# Designing a Minibinder Against a Bacterial Four Helix Bundle Protein

The target was a bacterial four helix bundle protein.

Target sequence: MPESVENLRIWQEGMQLAKDIYRASSSWPKEEVYGLTTQVRRAVVSIPANLAEGVGRGTAAELSRYSRIALGSAYELGTLLRLARDFGYLAHANFEELNVRVSSLAKQISAFISYQEGRK

Starting binder sequence: SDLQDDALIFARTVFLVFDLQDKLAPYPGDPDAYRAIIEGIDTESVKHMVEAYRWFLDRFGDALSDDERESYRTVLSILEDVYEERRAQ

Folding the sequences together gives this model.
């Protein structure tokens, strides 16, 4: 993540969150393997994947576009984690910890997009 | 740097892992079905999937359950076999 220290930090936080969510979801019921577990895991890995894709595309416009896709994945992840809590798969304290991190990540991505779009 | 290289590899390959996992999902624990599906994929894509599954297991393997890790290793083994068989021809 590329030349920006800020973008590298966002990517690293996303990767760590992804690993923690893989660990947390490994104990969820087997009937969720093709349901909520897959959806949660896809959403969380899509955050750093799209941030990196934007950088790999090599223009500010593409970086902003893929960062917006990553932001959408962060919002989806937040919703899916609430479902996991409501179904009893994710203990309340674990949900609160992950939700703070997802919200922080979404705020950082949004600020990054605003910064990129403000450079003309 | 090594983090920038990892990020680019991740971005370029992770959706291949998702795409293959989606195709395999209807056939849990059925390596004959897995092989049939993988044999329908072009050789260049199989090569990239080998690299993607190796990378994913290396970086995420300790976050997977034993059963999950073994499932990913089974798919990787089939990908490697198909790729090597095609190279030998």
């Amino acid at each position: 993540m590329p030349e920006s220290v800020e973008n590298l930090r966002i990517w690293q936080e996303g990767m760590q969150l992804a690993k923690d969510i893989y660990r947390a979801s490994s104990s969820w019921p087997k009937e969720e393997v093709y349901g909520l577990t897959t959806q949660v895991r896809r959403a969380v890995v899509s955050i750093p994947a799209n941030l990196a894709e934007g950088v790999g595309r090599g223009t500010a416009a593409e970086l902003s576009r893929y960062s917006r896709i990553a932001l959408g994945s962060a919002y989806e992840l937040g919703t899916l984690l609430r479902l996991a809590r409501d179904f009893g798969y994710l203990a309340h304290a674990n949900f609160e910890e992950l939700n703070v991190r997802v919200s922080s990540l979404a705020k950082q991505i949004s600020a990054f997009i605003s910064y990129q779009e403000g450079r003309k | 740097s090594d983090l920038q290289d990892d990020a680019l590899i991740f971005a370029r390959t992770v959706f291949l892992v998702f795409d293959l996992q989606d195709k395999l999902a209807p056939y849990p624990g059925d390596p004959d079905a897995y092989r049939a599906i993988i044999e329908g994929i072009d050789t260049e894509s199989v090569k990239h999937m080998v690299e993607a599954y190796r990378w994913f297991l290396d970086r995420f393997g300790d976050a997977l359950s034993d059963d999950e890790r073994e499932s990913y290793r089974t798919v990787l083994s089939i990908l490697e076999d198909v790729y090597e068989e095609r190279r030998a021809q």

All structures and shifts in binding described here were computed, not measured.

## Helices 1 and 3 of the binder

Predicted affinity for the target fell sharply after the binder's Ala11 was changed to Leu. In helix 1, this alanine had rested against the target's Ala52, whereas the leucine variant could not be placed reliably on the target. Facing alanines let helices approach closely, so there was probably no room for a larger side chain. The starting design was retained.

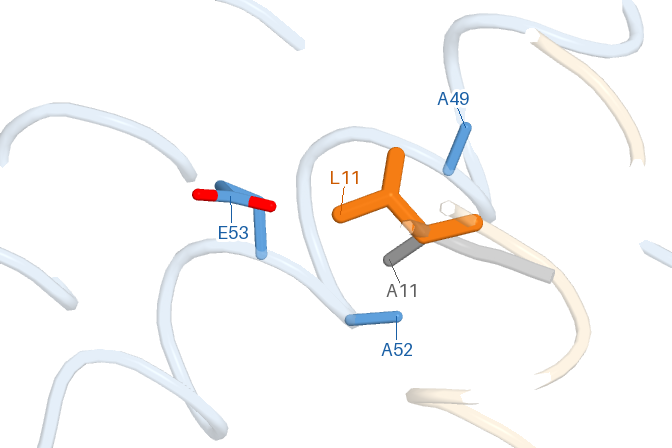
Ala11 to Leu, with the old side chain in gray, the new one in orange, and target Ala49, Ala52 and Glu53 in blue. These views use one predicted model apiece and draw its polar contacts as dashes; the text counts only contacts that most of the models share.

With Arg59 changed to Phe in helix 3, the binder's modelled association with the target improved greatly. Arginine had made a backbone hydrogen bond to the target's Lys19. Phenylalanine kept that bond and also packed against target Met15 and Lys19. Methionine and the hydrocarbon stem of lysine offer a good surface for an aromatic ring, which may explain the gain. Among other shifts, the binder's Asp62 formed a salt bridge with target Lys19. This variant became the best design so far.

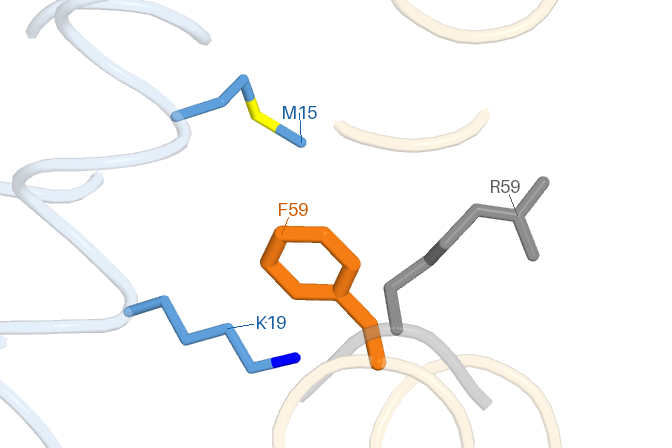
Arg59 to Phe, beside target Met15 and Lys19.

The next variant changed the binder's Phe60 to Asp and was predicted to bind far more loosely than the best design so far. The ring had lain against target Ala18, Lys19 and Tyr22, and with aspartate no convincing bound arrangement emerged. A short, charged group probably could not cover that surface and would be costly to bury. Phe60 stayed.

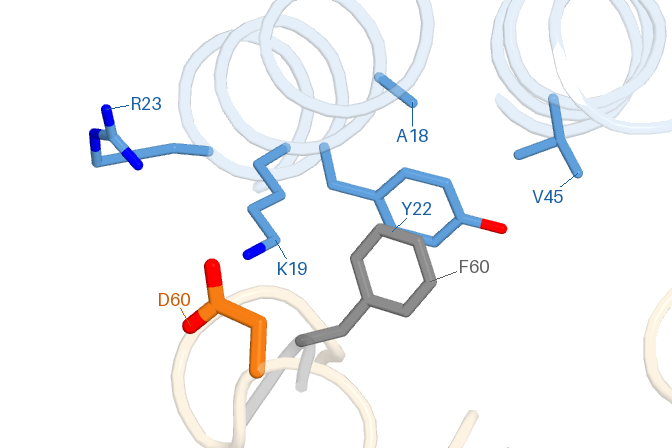
Phe60 to Asp, among target Ala18, Lys19, Tyr22, Arg23 and Val45.

For Leu3 to Glu, near the start of binder helix 1, the prediction was likely no change in binding. Leucine had touched the target's Leu8, Trp11 and Gln12, while glutamate reached only Leu8. The lost contacts apparently mattered little, and the change was not adopted.

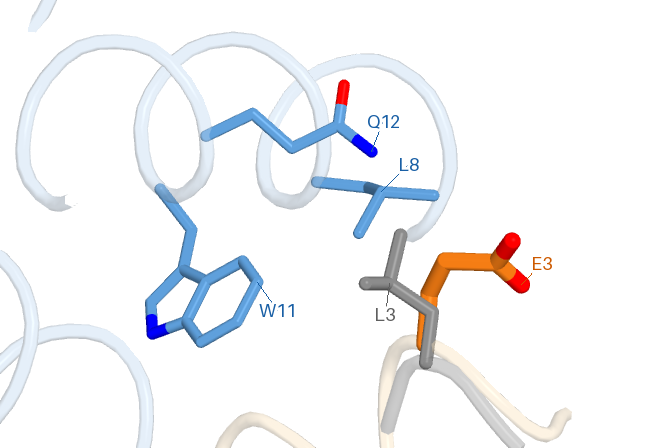
Leu3 to Glu, near target Leu8, Trp11 and Gln12.

Modelling of Gln4 to Glu, Asp6 to Glu and Gln21 to Glu, made together in binder helix 1, indicated improved binding. Asp6 had only grazed the target's Trp11, but the longer Glu6 packed against it. Position 4 loosened its contact with target Val55, position 21 had no lasting contact before or after, and binder Leu3 lost target Gln12. The extra reach at position 6 was a plausible cause, though no variant isolated it. All three changes were carried forward.

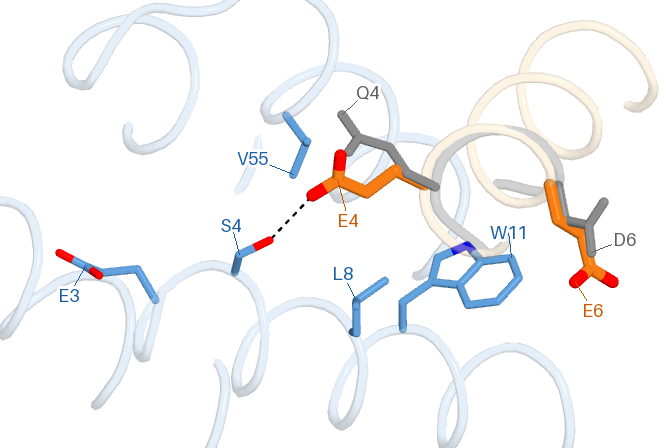
Gln4 to Glu and Asp6 to Glu, with target Glu3, Ser4, Leu8, Trp11 and Val55.

## The nonpolar center

After the binder changes Ala7 to Ile, Phe10 to Tyr and Phe60 to Trp, computed affinity was greatly reduced. Ala7 had sat against target Trp11, Phe10 among target Met15, Val45, Pro48 and Ala49, and Phe60 against target Ala18, Lys19 and Tyr22. The variant had no dependable position on the target and was dropped. Each replacement added bulk, suggesting crowding, but the blame could not be assigned to any one.

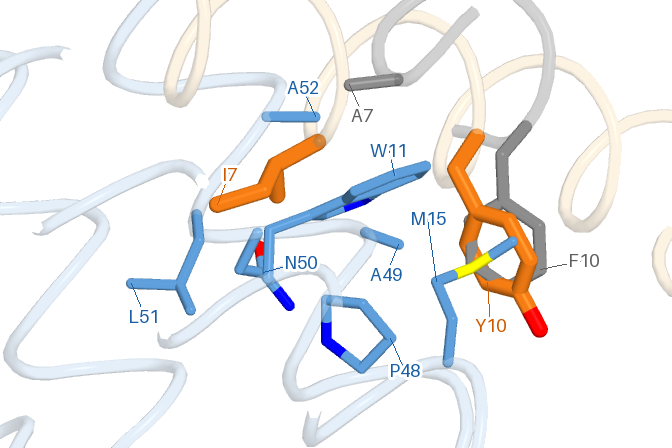
Phe10 to Tyr and Ala7 to Ile, laid onto the earlier design's pose, with target Trp11, Met15 and Pro48 through Ala52.

With Ala7 changed to Val, Ala11 to Trp and Phe59 to Ile, the binder's predicted association deteriorated severely. Val7 still met target Trp11, and the new tryptophan touched target Ala52 as well as Ala49, but Ile59 only brushed target Met15 and Lys19. Binder Phe10 lost target Val45 and Pro48, and binder Glu6 lost target Trp11. Added bulk may have levered helix 1 away while position 59 gave up its packing. Despite a new salt bridge from binder Arg12 to target Glu53, the variant was set aside.

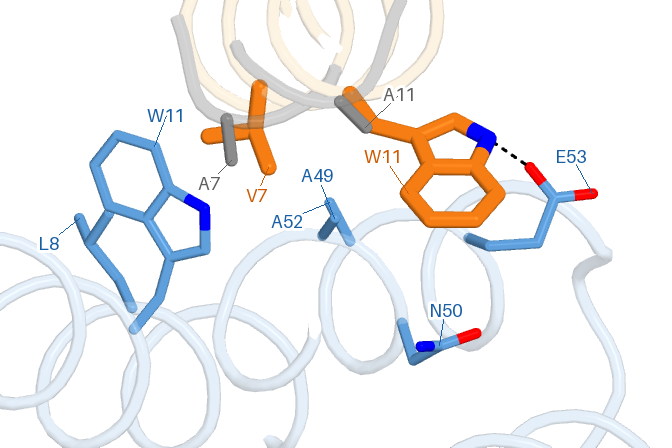
Ala11 to Trp and Ala7 to Val, facing target Leu8, Trp11, Ala49, Asn50, Ala52 and Glu53.

## The loop after helix 1

Changing Pro28 to Leu gave a binder expected to hold about as tightly as the best design so far. Proline had skimmed the target's Tyr34, and leucine packed against it. Fuller contact at this loop brought no evident benefit, so Pro28 remained.

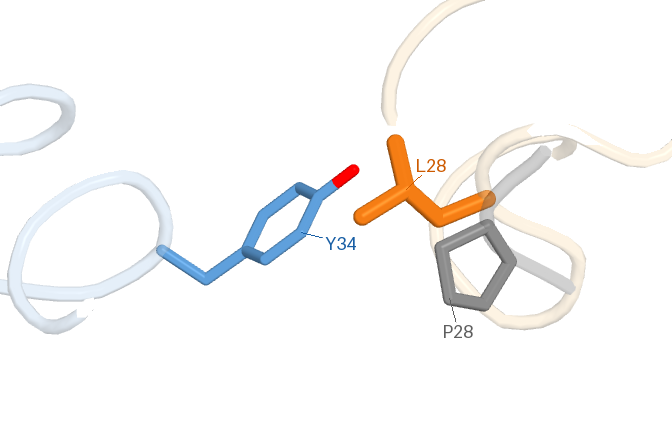
Pro28 to Leu, next to target Tyr34.

## The contact face of helix 3

For the binder's Phe59 to Asp, the forecast was likely worse binding. Aspartate traded the packing on target Met15 and Lys19, and the backbone hydrogen bond, for a salt bridge with Lys19. Meanwhile, binder Asp62 lost its bridges to target Lys19 and Arg23. The new charge probably competed with a neighbor while leaving nonpolar surface uncovered. Phe59 was kept.

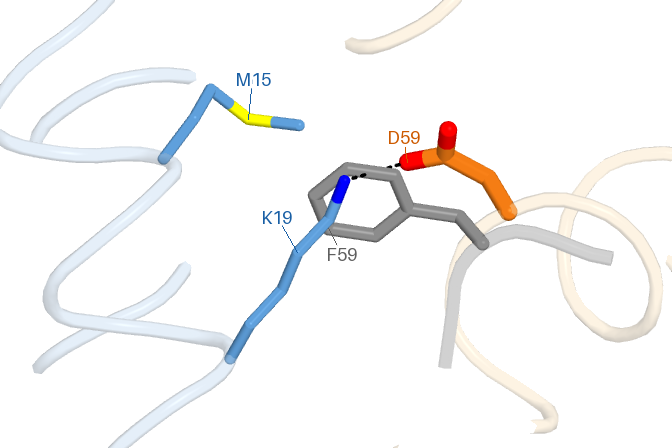
Phe59 to Asp, beside target Met15 and Lys19.

The calculation for the binder's Phe60 to Gln showed badly impaired binding. Where phenylalanine had engaged target Ala18, Lys19 and Tyr22, glutamine yielded no trustworthy complex, and it was discarded. Since glutamine is neutral, charge alone was unlikely to explain the earlier aspartate result, and loss of the ring was the common factor.

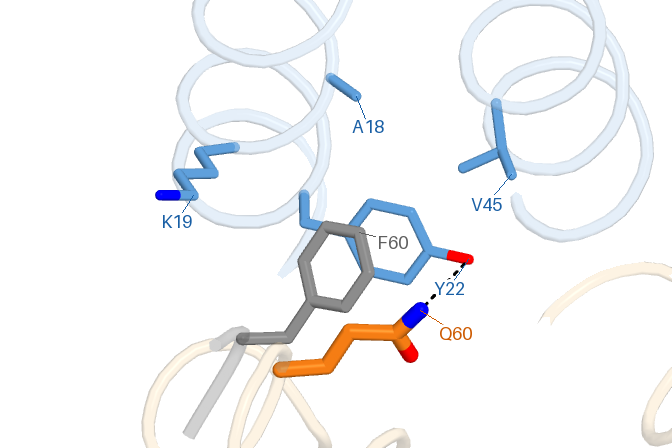
Phe60 to Gln, among target Ala18, Lys19, Tyr22 and Val45.

Predicted affinity was reduced after the binder's Ala63 was changed to Gln. Alanine had touched target Tyr22 and Arg23, and glutamine added Lys19. However, binder Phe59 lost its backbone hydrogen bond to target Lys19, and binder Asp62 lost its salt bridges. The longer side chain seemed to disturb its neighbors' polar interactions, and alanine was retained.

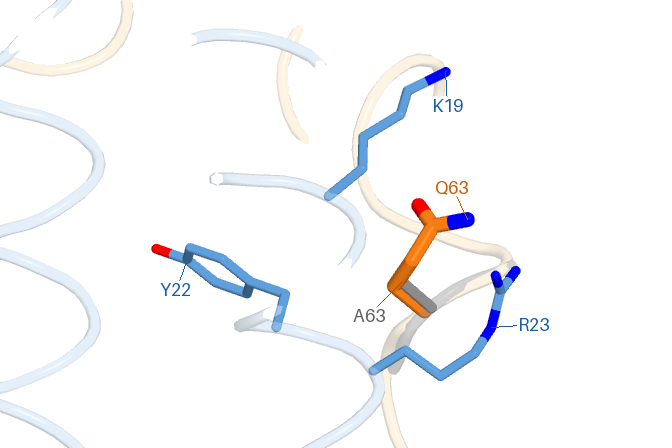
Ala63 to Gln, against target Lys19, Tyr22 and Arg23.

With Phe60 changed to Met, the binder's computed association weakened greatly. Methionine kept contact with target Tyr22 but not Ala18 or Lys19, and binder Asp62 lost its bridge to that lysine. Being nonpolar was apparently insufficient here, perhaps because a flexible chain cannot fill the space of a flat ring. The change was rejected.

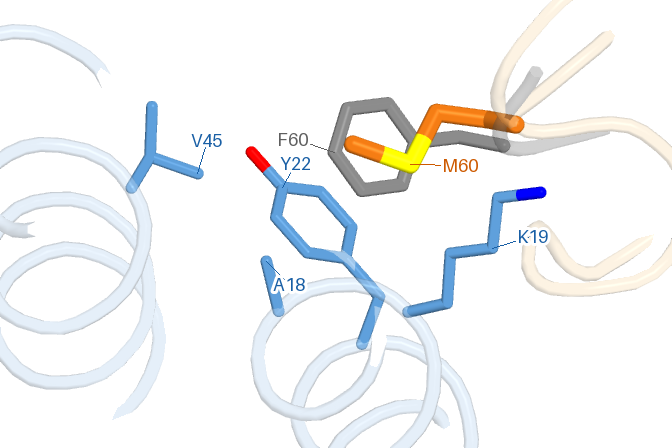
Phe60 to Met, with target Ala18, Lys19, Tyr22 and Val45.

## Along helix 1 and across to helix 3

The variant changing the binder's Phe15 to Leu was predicted to bind about as tightly as the best design so far. Phenylalanine had leaned on target Ala49, whereas leucine made no persistent contact, and binder Leu8 lost target Gly56. This ring therefore seemed dispensable, although the change was not carried forward.

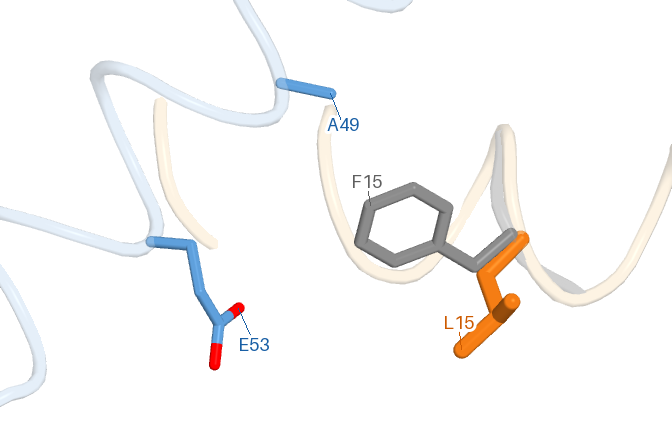
Phe15 to Leu, near target Ala49 and Glu53.

For the binder's Asp22 to Gln, the computed verdict was likely no change in binding. The salt bridge to target Arg42 disappeared, while binder Phe15 picked up target Arg42 and Ser46, and binder Glu4 met target Leu8. Either these contacts compensated or the bridge was worth little, as is common for charge pairs exposed to water. Asp22 stayed.

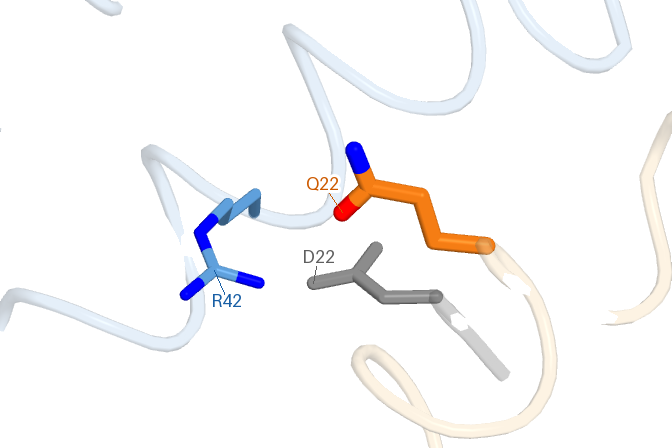
Asp22 to Gln, opposite target Arg42.

Modelling of the binder changes Leu8 to Val, Phe59 to Leu and Phe60 to Trp indicated severely impaired binding. Val8 scarcely reached target Gly56, on which leucine had rested, and Leu59 lost target Met15 and only grazed Lys19. Trp60 gained target Met15 but lost Tyr22, as did the binder's Ala63 with that tyrosine. Poorer packing along helix 3 was a plausible cause, but the changes could not be separated. None was kept.

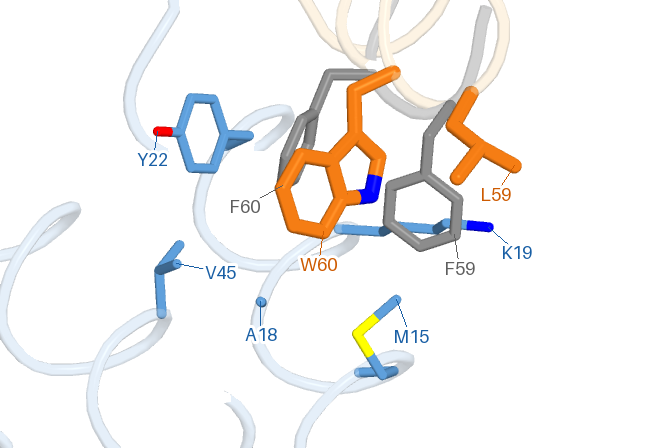
Phe60 to Trp and Phe59 to Leu, with target Met15, Ala18, Lys19, Tyr22 and Val45.

Predicted affinity improved after the binder's Phe15 was changed to Arg. Arginine gave up the contact with target Ala49 and found no stable partner, while binder Glu4 settled against target Val55 and binder Ala7 against target Ala52. Its own contacts did not explain the gain. Since leucine had not helped, removing the ring was probably not enough, and a loose attraction to the target's nearby Glu53 was one possibility. The change was kept.

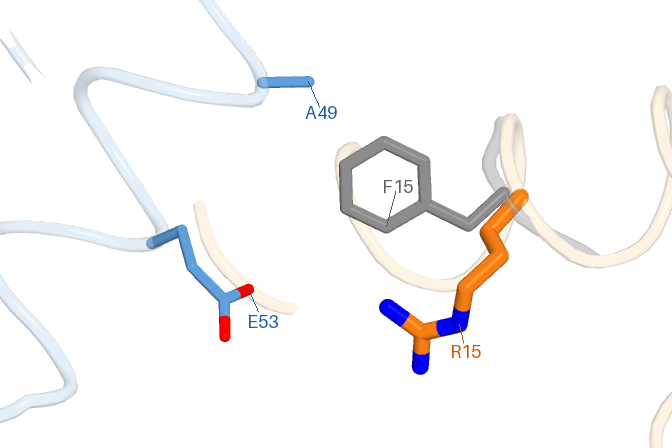
Phe15 to Arg, near target Ala49 and Glu53.

## The whole interface

That last variant was the best overall and was predicted to bind far better than the starting design. It carried Gln4 to Glu, Asp6 to Glu, Phe15 to Arg, Gln21 to Glu and Arg59 to Phe.

Final binder sequence: SDLEDEALIFARTVRLVFDLEDKLAPYPGDPDAYRAIIEGIDTESVKHMVEAYRWFLDFFGDALSDDERESYRTVLSILEDVYEERRAQ

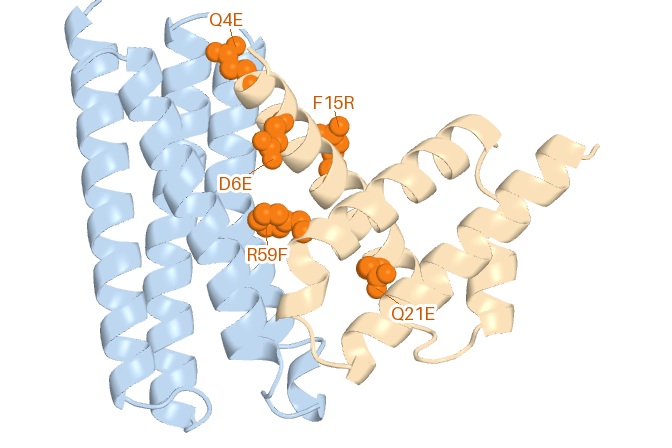
The final complex, with the target in pale blue, the binder in pale orange, and side chains that differ from the start as orange spheres.

The predictions most clearly favored phenylalanine at binder positions 59 and 60, covering the target's Met15, Ala18, Lys19 and Tyr22. Beside them, they favored a small Ala63, which left Asp62 paired with target Lys19 and Arg23. On helix 1, they favored a small Ala11 facing target Ala49. Binder Ala7 and Phe10 also carried the interface, though neither was changed alone, as did the untested Val14 and Phe18 against target Val45.

Around this center, the predictions favored arginine at binder position 15 and, as a group, glutamates at 4, 6 and 21, and were indifferent to the changes tried at 3, 22 and 28. They argued against enlarging the closely packed alanines, replacing the rings at 59 and 60, or gaining a contact at the expense of its neighbors' interactions.